# Designing a minibinder for the TrpR-like protein YerC/YecD

The target is the bacterial TrpR-like protein YerC/YecD: MKKPSTKEVDDLYNAILTLNSLDECRRFFRDLLTEYEIKEFVERWKAAQMLADGIPYTQIEAETGLSTRTIARVGRWLKKGKGGYSMMLKRTTK

The starting binder is: ETVQEELYEIADEILDYFEENNIDEETLEEIEEIVDEFMELVKSGSLTREAVRDFKRKIMDYAKNNNDLFSKMKAAFRILAELFIELEAEQQ

All structures and effects on binding described here are computed predictions, not laboratory measurements.

## The first helix and residues beyond it

How does a mutant with aspartate in place of Glu5, methionine in place of Glu9 and phenylalanine in place of Leu15 rank against the starting binder? Far below it in predicted binding. In the original first helix, Glu5 rests against the target's Tyr57, Glu9 touches its Arg76 and pairs with Lys79, and Leu15 meets its Arg69. The mutant cannot be placed reliably on the target, and no single change can be blamed.

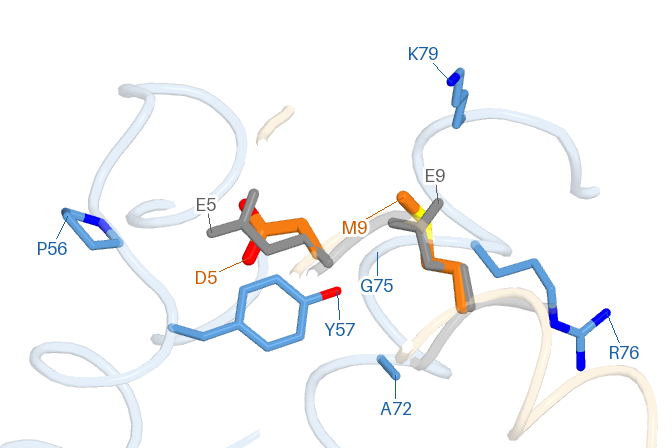
Methionine in place of Glu9 and aspartate in place of Glu5 near the target's Tyr57, Arg76 and Lys79, with old side chains gray, new ones orange and target residues blue. Each close-up shows one of several predicted models, with close polar atoms joined by dashes; the text counts only contacts that most of the models share.

Does proline in place of Asn67 reduce the binder's affinity? Yes, it is predicted to. Neither residue keeps contact with the target from this fourth-helix position, yet Asp16 stops leaning on the target's Arg73 and Met39 leaves its Thr68. Proline may disturb the helix and shift the binding face indirectly.

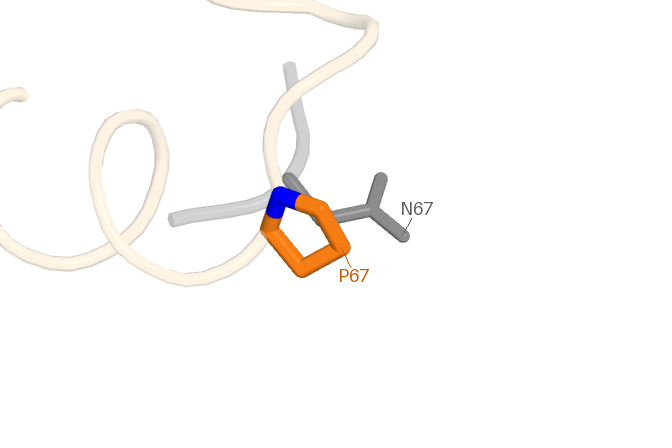
Proline in place of Asn67, with no target residue near enough to show.

## The second helix and its neighbor

Does isoleucine in place of Met39 make the binder less effective? No, it is predicted to be more effective, and the change is kept. Both side chains reach from the second helix to the target's Thr68 and Arg69. Asp12 now also touches Arg69, while Asp16 loses its packing with Arg73. The stiffer, branched isoleucine may fit this patch more snugly.

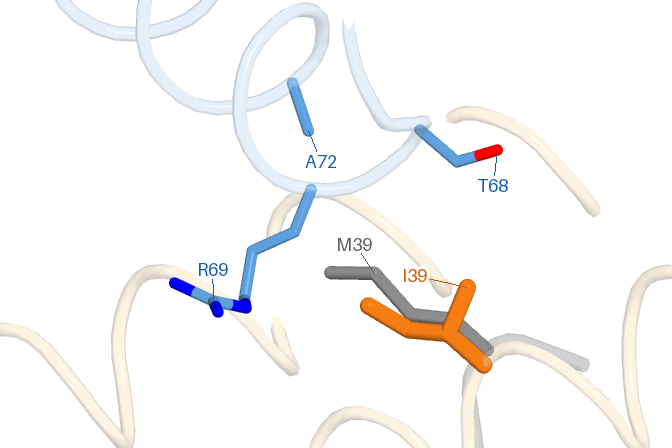
Isoleucine in place of Met39, beside the target's Thr68, Arg69 and Ala72.

Would tyrosine in place of Glu13 be a step backward? No, in the prediction it is more like standing still, so the best design so far keeps glutamate. Either residue lies against the target's Arg76 from the first helix. Asp16 regains contact with the target's Arg73, but Glu9 loses a hydrogen bond to its Tyr57, perhaps an even trade.

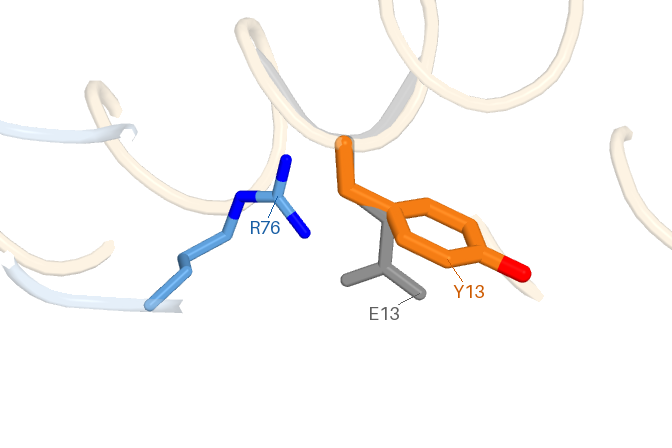
Tyrosine in place of Glu13, beside the target's Arg76.

Where does glutamine in place of Val35 rank against the best design so far? Far below it in modelled binding. This second-helix valine only grazes the target's Arg69, and glutamine makes no lasting contact. Asp12 and Leu15 both come away from Arg69, although Asp16 gains a salt bridge to Arg73. Valine probably supports the surrounding packing in a way a longer, polar residue cannot.

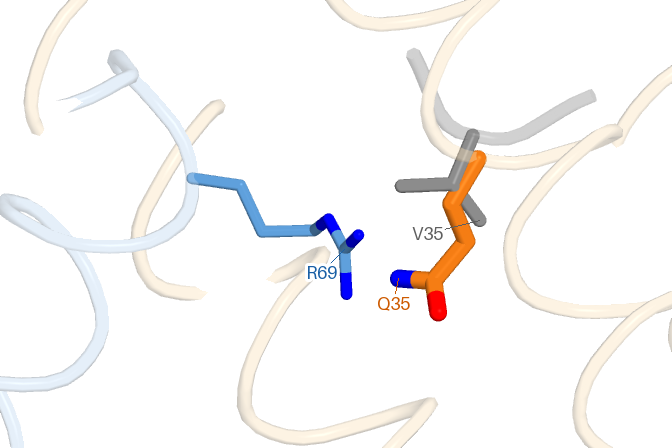
Glutamine in place of Val35, near the target's Arg69.

## Around the target's Tyr57 and Arg69

Does aspartate in place of Glu5, on its own, lower affinity? Yes, predicted affinity falls. Both residues touch the target's Tyr57, so the contacts do not explain the loss. Aspartate is one carbon shorter and less comfortable in a helix, and either property could matter.

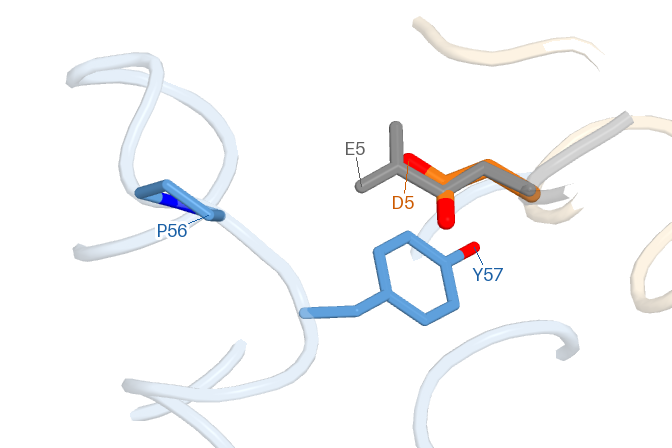
Aspartate in place of Glu5, beside the target's Pro56 and Tyr57.

Is the binder less effective with proline in place of Asp36? Yes, it is expected to be much less effective. Asp36 forms a salt bridge with the target's Arg69, whereas the mutant has no dependable bound arrangement. Proline removes the charge and cannot donate the backbone hydrogen bond a helix needs, so it probably distorts the second helix too.

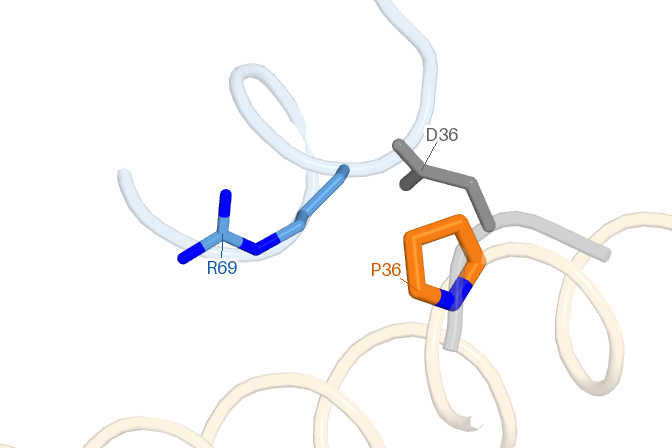
Proline in place of Asp36, near the target's Arg69.

## The amino terminus and the two binding helices

Would glutamine in place of Glu1 set the binder back? No, it is a predicted step forward, and it joins Ile39 in the best design so far. At the tip of the chain, a salt bridge to the target's Lys79 becomes a hydrogen bond, and Asp16 again rests against the target's Arg73. A neutral partner seems sufficient for Lys79 here, though the contacts do not clearly explain the gain.

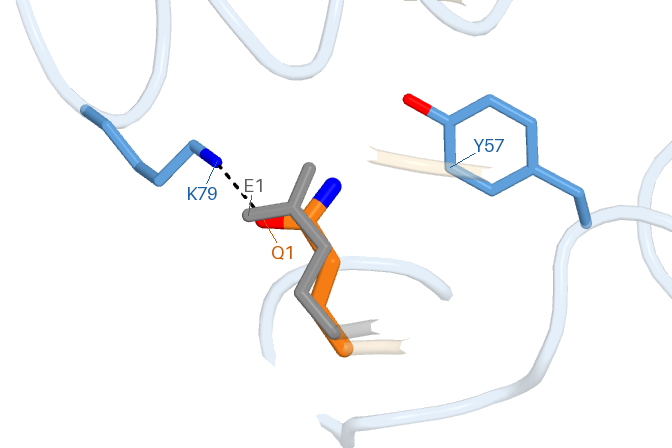
Glutamine in place of Glu1, near the target's Tyr57 and Lys79.

How does asparagine in place of Glu37 compare with the best design so far? The two are about level in predicted binding, and glutamate stays. Although it directly follows Asp36, this position has no steady hold on the target with either side chain, which probably makes its charge dispensable.

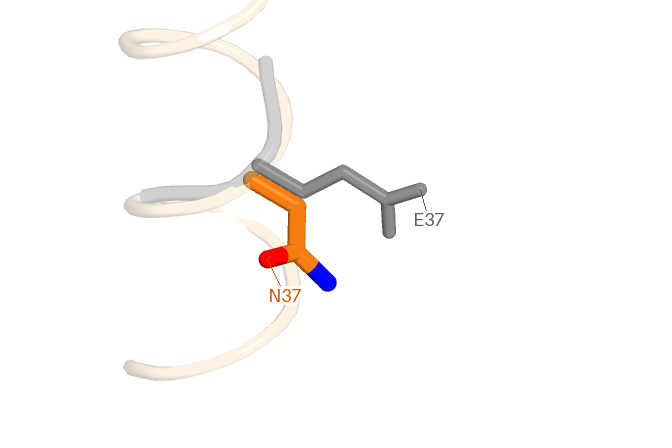
Asparagine in place of Glu37, with no target residue close enough to draw.

Does aspartate in place of Glu13 weaken binding? Yes, sharply, according to the prediction. Aspartate keeps the contact with the target's Arg76 and even adds a salt bridge, while Asp16 loses its packing against Arg73. The shorter side chain may draw Arg76 into a poorer position or destabilize the helix. An extra salt bridge is no guarantee of improvement.

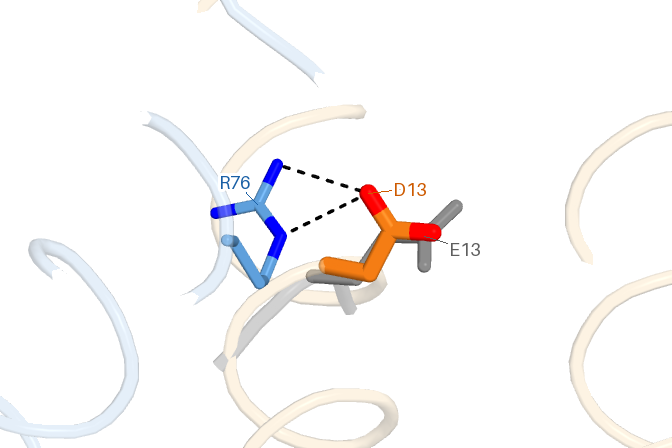
Aspartate in place of Glu13, beside the target's Arg76.

Do phenylalanine in place of Tyr8, valine in place of Asp12 and arginine in place of Ala89 make the binder less effective? No, predicted binding improves, and all three are carried forward. Phe8 keeps tyrosine's contacts with the target's Tyr57 and Thr68. Val12 gives up salt bridges to the target's Arg73 and Arg76, stays against Arg69 and Arg73, and adds Ala72. Position 89, in the fourth helix, remains off the interface.

Nearby, Glu9 shifts its packing from the target's Arg76 to Tyr57 and Gly75, while Leu15 and Asp16 ease away from Arg69 and Arg73, respectively. Nonpolar contact with alanine and the arginines' carbon stems may be worth more than the lost salt bridges, but no change can be credited alone.

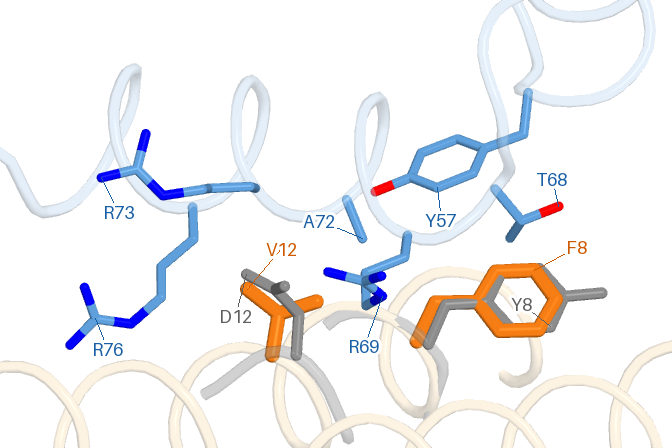
Valine in place of Asp12 and phenylalanine in place of Tyr8, with the target's Tyr57, Thr68, Arg69, Ala72, Arg73 and Arg76.

## The edges of the interface

Would methionine in place of Leu15, lysine in place of Asn22 and arginine in place of Lys43 be a step backward? Yes, modelled binding worsens. Met15 loses leucine's faint touch on the target's Arg69. In the loop, Lys22 gives up a hydrogen bond to the target's Lys3, possibly through like-charge repulsion. Arg43, in the second helix, keeps the salt bridge to the target's Glu61 and the hydrogen bond to Thr68 but no longer nestles against that threonine. Any of these losses could contribute.

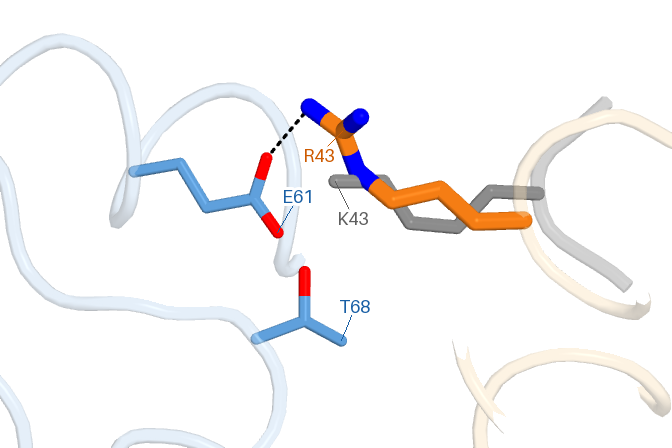
Arginine in place of Lys43, beside the target's Glu61 and Thr68.

How does tyrosine in place of Glu13 rank now that the binder around it has changed? Below the best design so far in predicted binding. Tyrosine still touches the target's Arg76, but Asp16 loses its packing and salt bridge with that arginine, along with its hydrogen bond to Trp77. Glu32 gains a salt bridge to the target's Arg69, apparently too little to compensate. A change that is harmless in one setting can be costly in another.

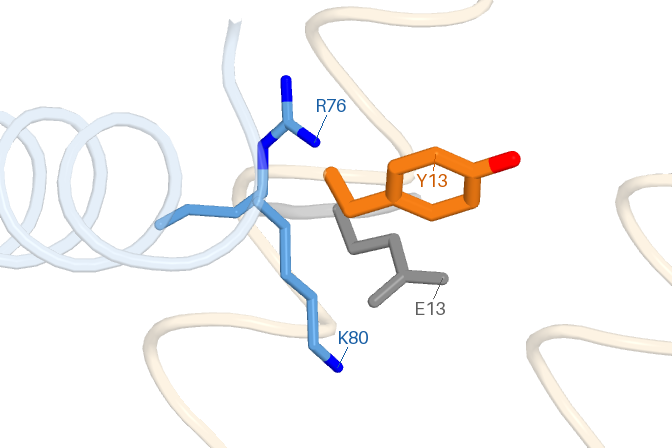
Tyrosine in place of Glu13, near the target's Arg76 and Lys80.

Does glutamate in place of Asp36 reduce affinity? No, predicted affinity is about the same, and aspartate is retained. The longer acid only brushes the target's Arg69, losing the salt bridge, and Lys43 stops resting on its Thr68. Meanwhile, Glu13 pairs with the target's Lys80 and Leu15 returns to Arg69. These gains may offset the losses, suggesting that proline's earlier cost involves more than a missing salt bridge.

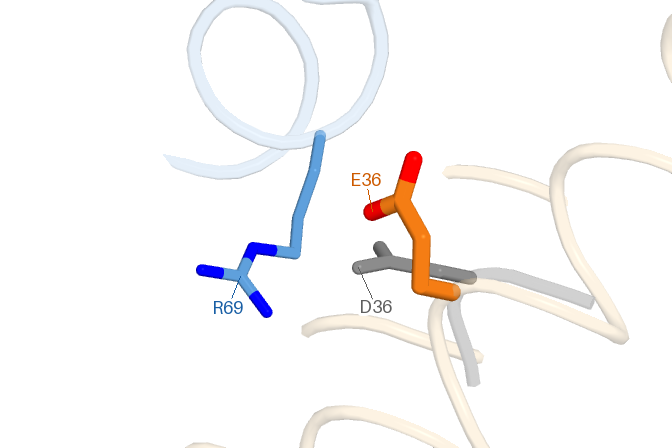
Glutamate in place of Asp36, beside the target's Arg69.

## The acidic face of the first helix

Is the binder less effective with serine in place of Gln1, aspartate in place of Glu9 and arginine in place of Tyr17? Yes, it is predicted to be. Ser1 loses the hydrogen bond to the target's Lys79. Asp9 abandons the target's Tyr57, Ala72, Gly75 and Lys79 for salt bridges with Arg76 and Lys80. Arg17 brings positive charge close to Arg76, which tyrosine merely skims. Leu15 gains contact with the target's Arg69, but Glu5 loses its bond to the Tyr57 backbone and Asp16 its packing with Arg76. Shorter reach and repulsion are both plausible causes.

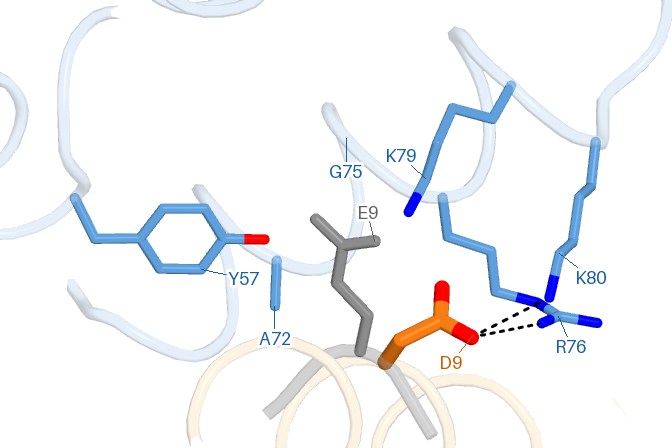
Aspartate in place of Glu9, among the target's Tyr57, Ala72, Gly75, Arg76, Lys79 and Lys80.

Would aspartate in place of Glu5, lysine in place of Glu9 and tryptophan in place of Glu32 be a setback? Yes, predicted binding becomes far worse, with no convincing docked structure. Before the changes, Glu5 and Glu9 both hydrogen-bond to the target's Tyr57, Glu9 pairs with its Lys79, and Glu32 lightly touches its Arg69. Asp5 is already unfavorable alone in an earlier design, and Lys9 may repel Lys79, but the three effects cannot be separated.

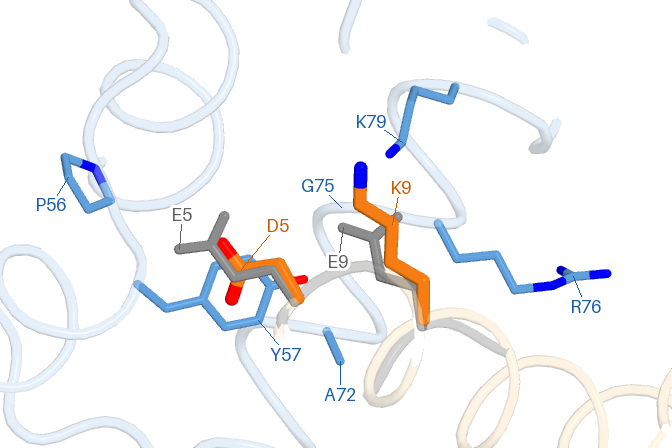
Lysine in place of Glu9 and aspartate in place of Glu5, overlaid on the earlier design's pose near the target's Tyr57, Arg76 and Lys79.

Where does asparagine in place of Asp16 stand against the best design so far? Below it in computed binding. Aspartate forms salt bridges with the target's Arg73 and Arg76 and a hydrogen bond with Trp77. Asparagine manages only a hydrogen bond to Arg73 and contact with Trp77, although Glu19 picks up a salt bridge to Arg73. Because the two side chains are nearly the same size, the negative charge is probably what matters.

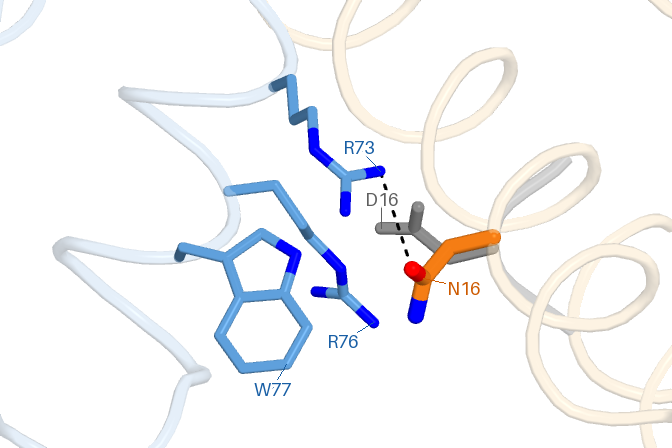
Asparagine in place of Asp16, beside the target's Arg73, Arg76 and Trp77.

## What the target wants from a binder

The best design overall carries Gln1, Phe8, Val12, Ile39 and Arg89. It has a confidently modelled interface and is predicted to bind far better than the starting binder.

Its sequence is: QTVQEELFEIAVEILDYFEENNIDEETLEEIEEIVDEFIELVKSGSLTREAVRDFKRKIMDYAKNNNDLFSKMKAAFRILAELFIELEREQQ

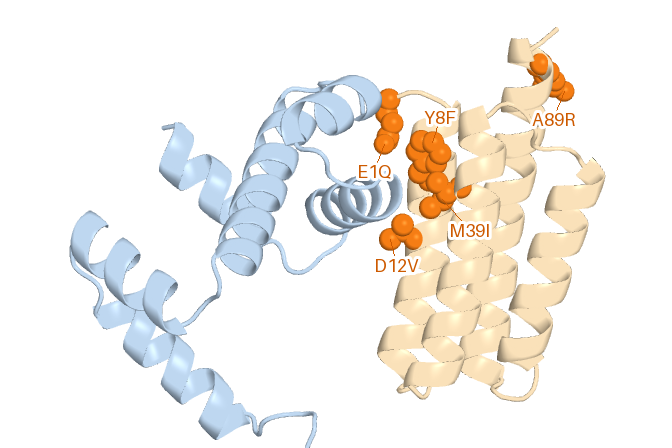
The whole final complex, with the target pale blue, the binder pale orange and side chains that differ from the start as orange spheres.

The predictions favor a nonpolar center, with the binder's Phe8, Val12 and Ile39 covering the target's Tyr57, Thr68, Arg69, Ala72 and Arg73. Of these three, only isoleucine is shown to help by itself. Val35 appears to support this patch.

Around the center, they favor well-placed acids: the binder's Glu5 and Glu9 at the target's Tyr57, with Glu9 also reaching Lys79, Glu13 against Arg76, and Asp16 between Arg73 and Arg76. Binder position 36 accepts either acid. At the edges, the binder's Gln1, Asn22 and Lys43 meet the target's Lys79, Lys3 and Glu61, respectively.

The predictions argue against proline at binder positions 36 and 67, glutamine at 35, shortening Glu5 or Glu13, and neutralizing Asp16. Tyrosine at 13 offers no gain and can hurt. Replacing Glu9 or adding positive charge near the target's basic residues also looks risky, though that evidence comes only from combined changes.